# Reading a minibinder interface with an HPt domain

The target, an HPt domain-containing protein from Herbaspirillum: MMPRYQHINPAVLLDAAGQDIPTFLELSATFLDIAPPMYERLHHAIAAGQAADVTLQSHSLKGTVALIGADQLATMLGRIEALSRTASLGEIHALWADLAQVYKETIAEVHLSIRHFQKSAGCSDDSRAG

The starting design, an 89-residue minibinder: QRRRRFLRRLLRQAQEFIEQRIKLIRKLFKVLARVIARNIARGQFRHIEDIIRRFAKILARAFYSALDFFYFLAIQLIQYDIEEARRQR

Predicted complex (target, then binder):
């Protein structure tokens, strides 16, 4: 049974993978490798009050979360990006708790999708180096 | 002079962004190489063209992030100049 996802859309990455489960799993692992450092840089930029850096980091993460169909998170990052252009740092801080929660749940759902599709793949395992 | 410090800061952010994109591209090439090797081992040569076509779309998106970055550099510079003009008023 396919889990019910609130924050991601695995069909986006499956389409990119040509419905190949081992490829989907590798692309999902790639997302988990690159997104958390980007999230932490955004958090740091907000805490440091650097509006231009917030613009850059929110835009970068927005493009990355699109790979997994995370539409709500992408929308929230777009709002952070727009607010940073007018240096509306107070409003950015006000939105951060909600964004952080959605991000955490998004990451959890990526892990859930990996476990689900690993069961579907049976013995397939593309995580081996070389 | 103040503008030079702003540009230097922007270029440092650019370097970090580009490094993120290079890491992604490297990992995507590793995935592609493994997928191709798997299909060659199985004698499934017809699938390789489709695999390359699908990965080309993913790689193109990764490369478009560099073009997107140049666009953001221009926007940040324009915003800096607008704000500087406001402060001088």
């Amino acid at each position: 049974m396919m889990p019910r996802y609130q924050h991601i859309n695995p069909a986006v990455l499956l389409d990119a993978a040509g419905q190949d489960i081992p490829t989907f799993l590798e692309l999902s692992a790639t997302f988990l490798d690159i997104a958390p450092p980007m999230y932490e840089r955004l958090h740091h930029a907000i805490a440091a009050g650097q509006a231009a850096d917030v613009t850059l980091q929110s835009h970068s993460l927005k493009g990355t979360v699109a790979l997994i169909g995370a539409d709500q998170l992408a929308t929230m990052l777009g709002r952070i990006e727009a607010l940073s252009r007018t240096a509306s740092l107070g409003e950015i801080h006000a939105l951060w708790a909600d964004l952080a929660q959605v991000y955490k749940e998004t990451i959890a759902e990526v892990h859930l999708s990996i476990r689900h599709f690993q069961k579907s793949a049976g013995c397939s395992d593309d995580s081996r180096a070389g | 002079q103040r503008r030079r410090r702003f540009l230097r800061r922007l270029l440092r952010q650019a370097q970090e962004f580009i490094e993120q994109r290079i890491k992604l591209i490297r990992k995507l090439f590793k995935v592609l190489a493994r997928v191709i090797a798997r299909n060659i081992a199985r004698g499934q040569f017809r699938h390789i063209e489709d695999i390359i076509r699908r990965f080309a779309k993913i790689l193109a998106r990764a490369f478009y992030s560099a073009l997107d970055f140049f666009y953001f550099l221009a926007i940040q510079l324009i915003q800096y100049d607008i704000e500087e003009a406001r402060r001088q008023r």

The site was mostly helical. At one end the target offered the acidic Asp15, Asp20 and Glu26, with Ala16, Thr23 and Leu27 among them. At the other, Leu56 and His59 sat among polar residues such as Asp53, Gln57 and Ser60. The binder lay across this surface with two helices.

All structures and outcomes here were computed by modelling, and none was measured in an assay. Each mutant was compared with its parent, the best design up to that point.

## The binder's two helices

Ala41Arg appeared inconsequential for predicted binding. Neither side chain at this helix 1 position made steady contact with the target. Elsewhere, a salt bridge from binder Glu16 to target Arg41 disappeared at no evident cost. The starting design remained the parent.

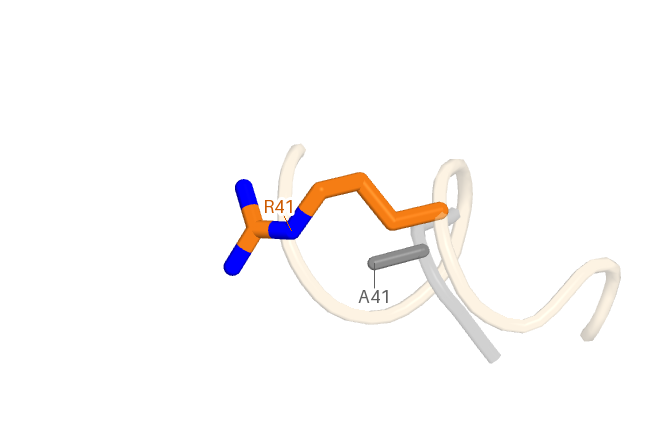
Ala41Arg, with the old side chain in gray and the new in orange; target residues, blue in these close-ups, were too distant to draw. In every panel, a dashed line is a polar contact in that particular model; the description keeps to bonds found in a majority of the models.

The Gln13Glu and Leu24Ile form of the binder was predicted to grip the target less tightly. In the parent's helix 1, Gln13 hydrogen-bonded to target Asp53 and rested against Leu56, while Leu24 grazed target Thr30 and Ile34. The mutant could not be placed reliably. A glutamate might have repelled Asp53, but the two substitutions could not be separated.

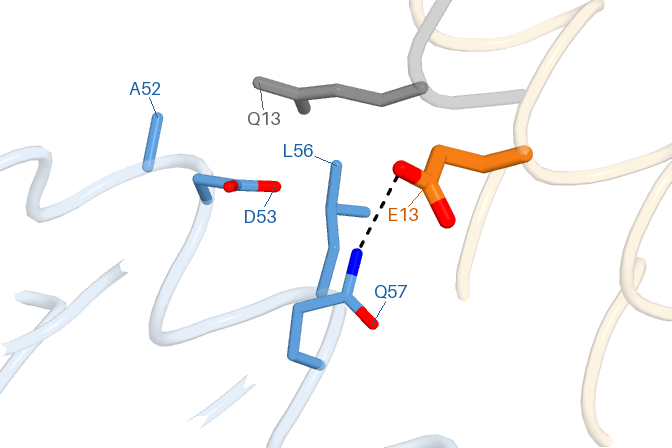
Gln13Glu beside target Ala52, Asp53, Leu56 and Gln57.

What Leu28Arg with Ile58Phe did, basically, was reduce predicted binding. Binder Leu28 had brushed target Leu27, and Ile58, on helix 2, had leaned on target Ala16. The mutant's position was uncertain, so a charge beside nonpolar surface and an oversized ring were only possible explanations.

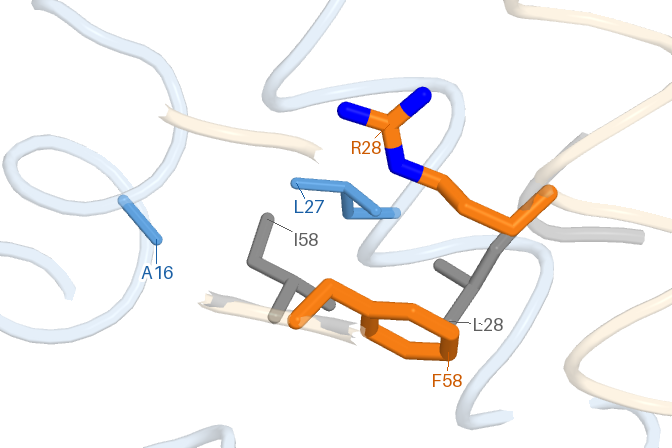
Leu28Arg and Ile58Phe, overlaid on the parent's pose, with target Ala16 and Leu27.

Ser65Asn with Ile75Glu could be thought of as a predicted upgrade to binding. Neither original helix 2 residue had a steady partner, nor did Glu75. Asn65, however, formed hydrogen bonds with target His59, involving both side-chain and backbone atoms. Binder Glu16 and Gln20 also gained hydrogen bonds to target Gln57, and Gln13 to the backbone of target Ala52. Asparagine's longer reach plausibly helped, although it was never tested alone. This mutant became the parent.

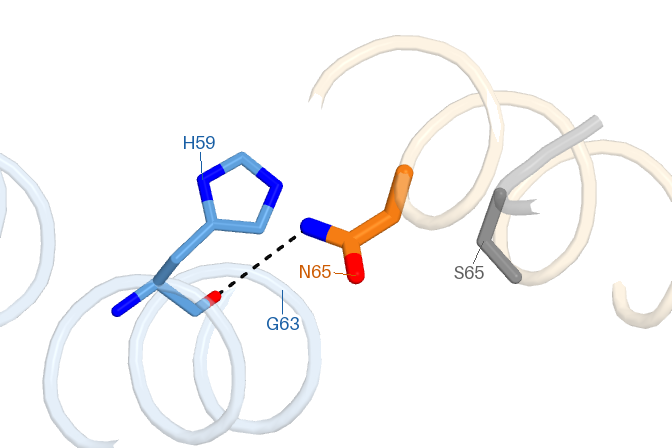
Ser65Asn beside target His59 and Gly63.

Gln20Leu appeared detrimental to predicted binding. From helix 1, the glutamine had hydrogen-bonded to target Gln57 and Ser60. Leucine, which has no polar side-chain atoms, lay against target Met38 instead. That nonpolar contact apparently did not repay the lost bonds.

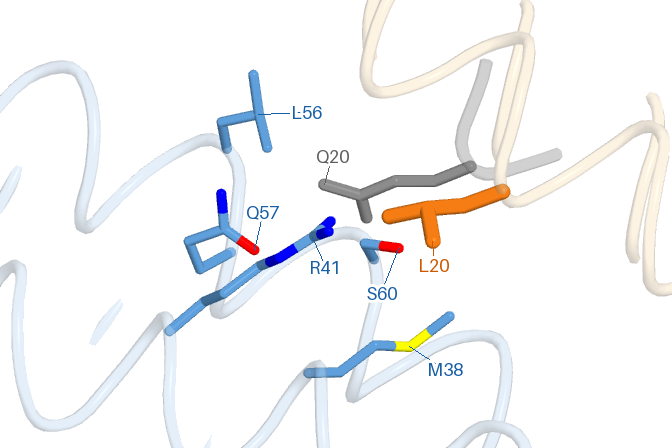
Gln20Leu among target Met38, Arg41, Leu56, Gln57 and Ser60.

## Around the target's Asp15 and Leu27

The Val35Tyr and Phe55Ile form was modelled as gripping far less tightly. Tyr35 kept valine's contact with target Thr23 and also reached Asp20. On helix 2, Phe55 had covered target Thr23 and Leu27, whereas the smaller Ile55 only skimmed Ala16. Binder Glu16 also lost its bond to target Gln57. Losing the ring's coverage was a plausible cause, though the bulky tyrosine may have contributed.

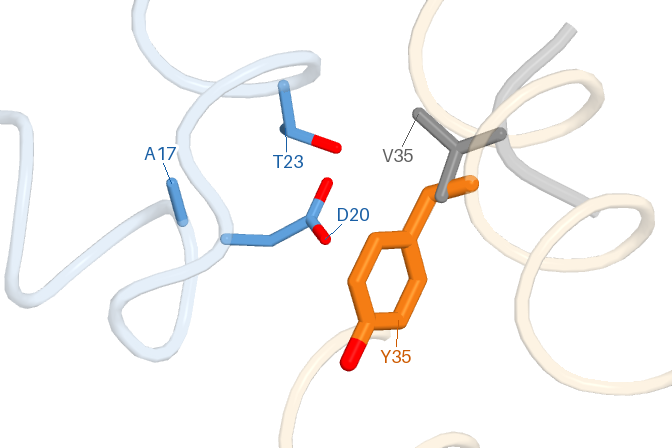
Val35Tyr beside target Ala17, Asp20 and Thr23.

Val31Ile with Arg54Lys sharply reduced predicted binding. Ile31 touched target Glu26 and Leu27 just as valine had. Arg54, on helix 2, had formed a salt bridge with target Asp15, hydrogen-bonded to its backbone and lain against Ala16 and Gly18. Lysine merely touched Asp15 and Ala16. This suggested that positive charge alone could not replace arginine's reach and broad bonding group.

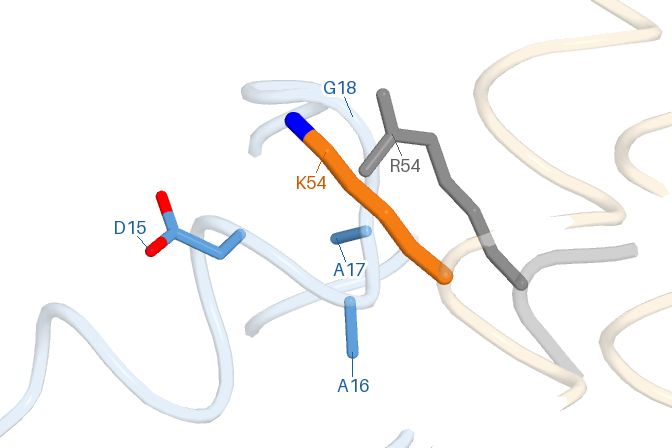
Arg54Lys beside target Asp15, Ala16, Ala17 and Gly18.

Leu28Lys with Val31Asn amounted to a large downgrade in predicted binding. Both original binder residues had touched target Leu27, Leu28 only lightly. No dependable pose emerged for the mutant. Two polar groups may have been poor neighbours for that leucine, but neither could be blamed individually.

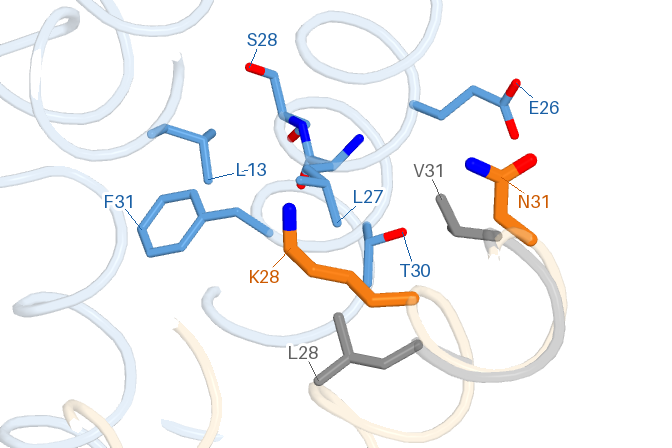
Leu28Lys and Val31Asn, overlaid on the parent's pose, near target Glu26, Leu27 and Thr30.

## The two ends of the site

Phe72Val appeared harmful to predicted binding. The helix 2 ring had rested on target Thr55 and Arg85, while the shorter valine met Leu56 and His59 instead. Binder Arg9 gained a salt bridge with target Asp53, but Glu16 lost its bond to target Gln57. Removing the ring seemed to reseat this end less favorably.

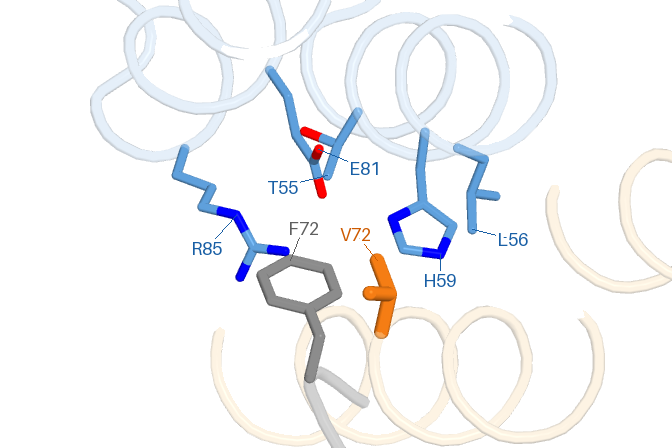
Phe72Val among target Thr55, Leu56, His59, Glu81 and Arg85.

The Arg54Val form was expected to hold the target less tightly. Valine retained contact with target Ala16 but made neither the salt bridge nor the hydrogen bond to Asp15, and binder Phe55 slipped off target Thr23. This single substitution supported the value of arginine here.

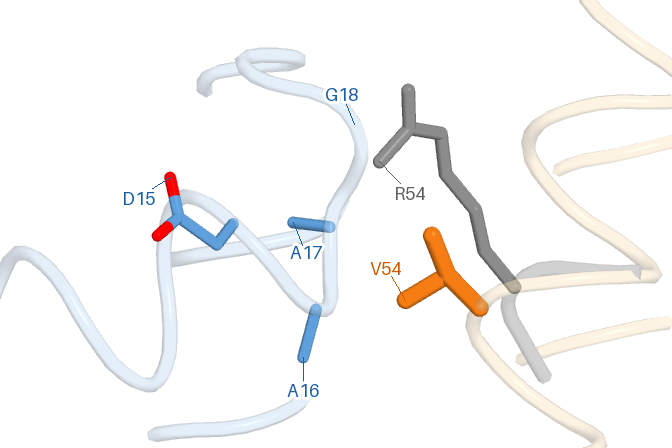
Arg54Val beside target Asp15, Ala16, Ala17 and Gly18.

What Arg9Glu did was boost predicted binding. Arg9, early in helix 1, had no steady partner, and Glu9 scarcely reached target Ala52. Nearby, binder Arg12 gained a salt bridge with target Asp53, while Gln13 lost its bond to the Ala52 backbone. The benefit was probably indirect, perhaps through the repositioning of Arg12. This mutant became the parent.

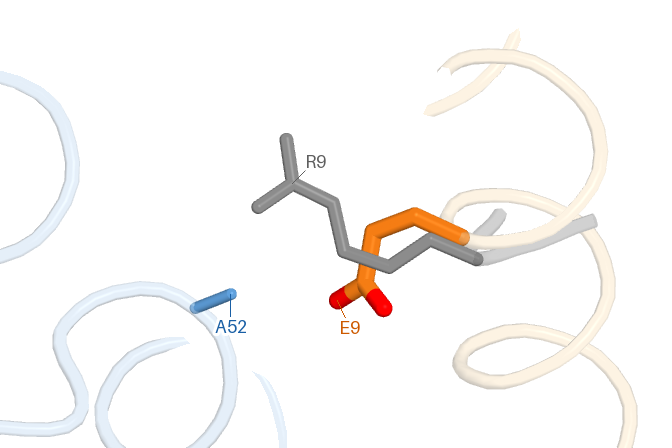
Arg9Glu beside target Ala52.

Glu9Pro with Arg54His counted as a major downgrade to computed binding. Pro9 had no stable target contact, and binder Arg12 lost its bridge to target Asp53. His54 preserved the hydrogen bond to the backbone of target Asp15, but not the salt bridge. Proline can disturb a helix and histidine is usually uncharged, so either could have mattered.

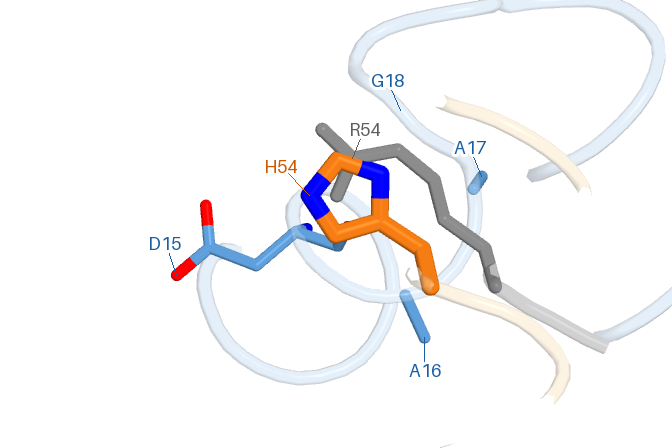
Arg54His beside target Asp15, Ala16, Ala17 and Gly18.

## Helix 1 and its helix 2 neighbours

Gln13Val appeared unfavorable for predicted binding. Both side chains touched target Leu56, so the direct contacts did not explain the result. Further along, binder Phe17 left target Ser60, and Arg21 lost hydrogen bonds to the Ser60 backbone and Thr64. Valine, which branches close to the backbone, may have shifted the helix.

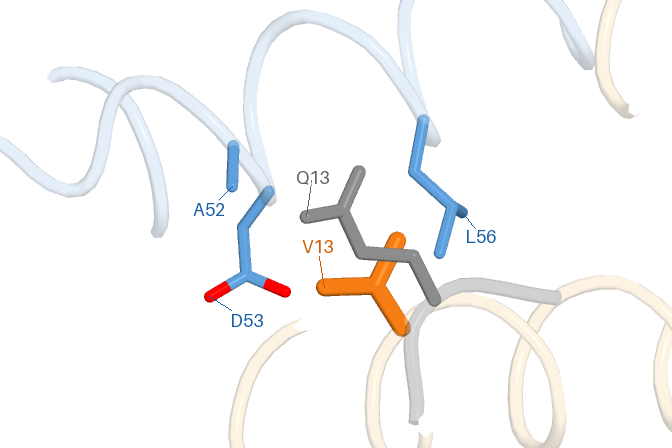
Gln13Val beside target Ala52, Asp53 and Leu56.

The Lys27Arg and Val35Leu form was predicted to grip far more tightly. Arg27 maintained lysine's salt bridge with target Asp33 and its contact with Thr30. Leu35 extended valine's contact with target Thr23 to Ala17 and Asp20. Binder Lys57 also gained a bridge to target Asp15, and Leu24 moved from target Ile34 to Leu67, though Arg54 lost its bond to the Asp15 backbone. Fuller packing was a plausible reason, with credit belonging to the pair. This mutant became the parent.

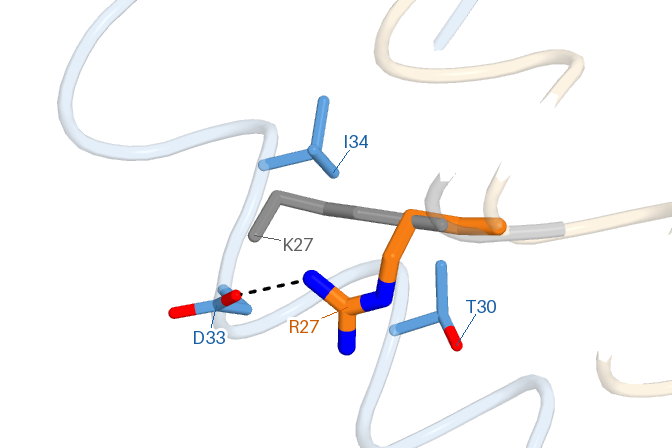
Lys27Arg beside target Thr30, Asp33 and Ile34.

What Phe6Arg with Gln20Leu did was greatly reduce predicted binding. Binder Phe6 had no steady partner, and Arg6 hardly reached target Gln50. Leu20 again traded hydrogen bonds with target Gln57 and Ser60 for contact with Met38, and the bridge from binder Arg12 to target Asp53 vanished. This agreed with the earlier Gln20Leu mutant, although Arg6 may have added to the loss.

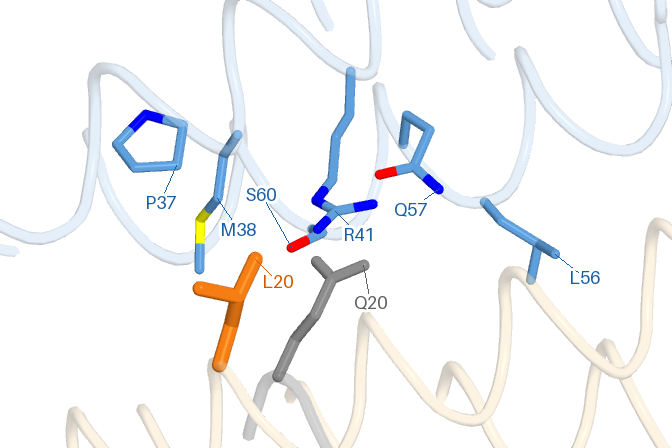
Gln20Leu near target Met38, Arg41, Gln57 and Ser60.

Phe6Arg with Phe55Leu was best read as a steep downgrade to predicted binding. In the parent, Phe55 rested on target Leu27, while Phe6 made no lasting contact. The mutant's placement was too uncertain to interpret. A smaller residue at 55 may have left a gap, but Phe6Arg was never tested alone.

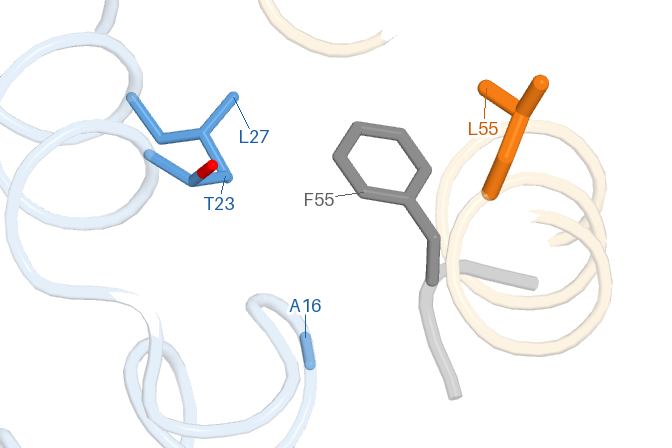
Phe55Leu near target Ala16, Thr23 and Leu27.

Val31Ile, made by itself, appeared to leave predicted binding about the same. Both side chains lay against target Glu26 and Leu27, so the extra carbon found no new partner. This pointed to Arg54Lys as the likelier cause of the earlier double mutant's loss, though the parents differed. Valine was retained.

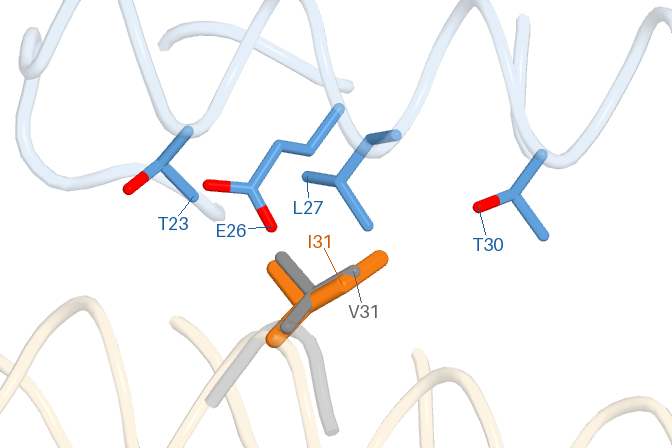
Val31Ile among target Thr23, Glu26, Leu27 and Thr30.

The Gln13Val and Phe72Ile form had a looser predicted grip. Val13 still touched target Leu56. Ile72, like Val72 before it, met target Leu56 and His59 in place of Thr55 and Arg85. Binder Glu16 exchanged its bond to target Gln57 for a bridge to target Arg41. Both positions had responded poorly to single substitutions, so both may have contributed.

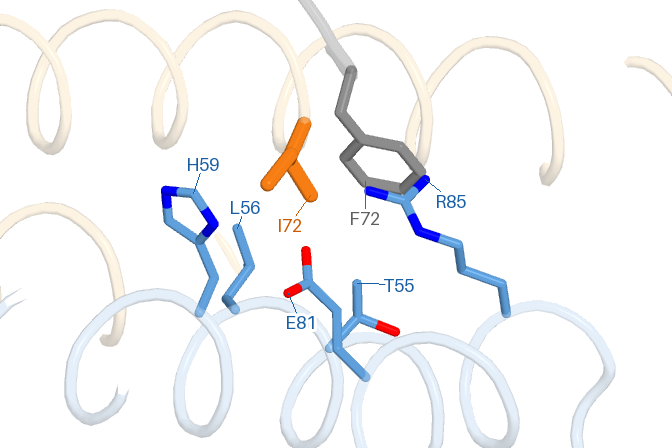
Phe72Ile among target Thr55, Leu56, His59, Glu81 and Arg85.

## What the target asked of a binder

The best design carried Arg9Glu, Lys27Arg, Val35Leu, Ser65Asn and Ile75Glu. It was predicted to bind far better than the starting design, with a confidently modelled interface.

Its sequence: QRRRRFLRELLRQAQEFIEQRIKLIRRLFKVLARLIARNIARGQFRHIEDIIRRFAKILARAFYNALDFFYFLAEQLIQYDIEEARRQR

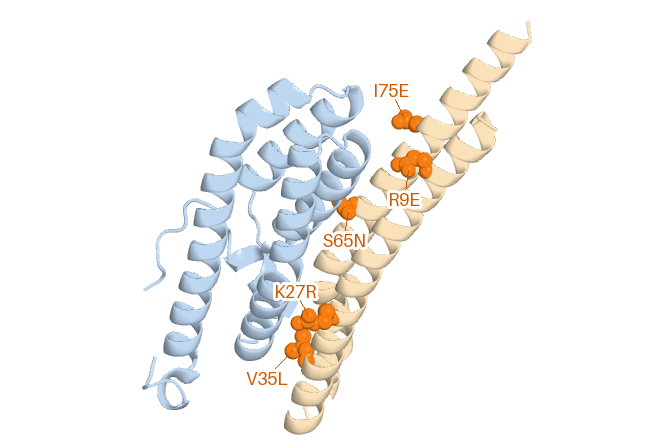
The final complex, with the target in pale blue, the binder in pale orange and the side chains that differ from the start as orange spheres.

The predictions favored basic binder residues facing the target's acids: Arg54 and Lys57 at Asp15, Arg38 and Arg42 at Asp20, Arg27 at Asp33, and Arg12 at Asp53. Of these, arginine at 54 had the most direct support. They also favored amide side chains at the polar patch, with binder Gln20 bonding to target Gln57 and Ser60, and binder Asn65 to target His59.

The preferred packing came from valine or isoleucine at binder position 31 and Phe55 against target Leu27, and from binder Leu35 over target Thr23, though the evidence at 35 and 55 came only from double mutants. Binder Phe72 covered target Thr55 and Arg85, while binder Phe17 and Phe69 lay against target Leu56 and His59.

The models argued against leucine at binder position 20, valine at 13, smaller branched residues at 72, and replacing Arg54. More tentatively, they discouraged shrinking Phe55 or placing polar side chains beside the target's Leu27.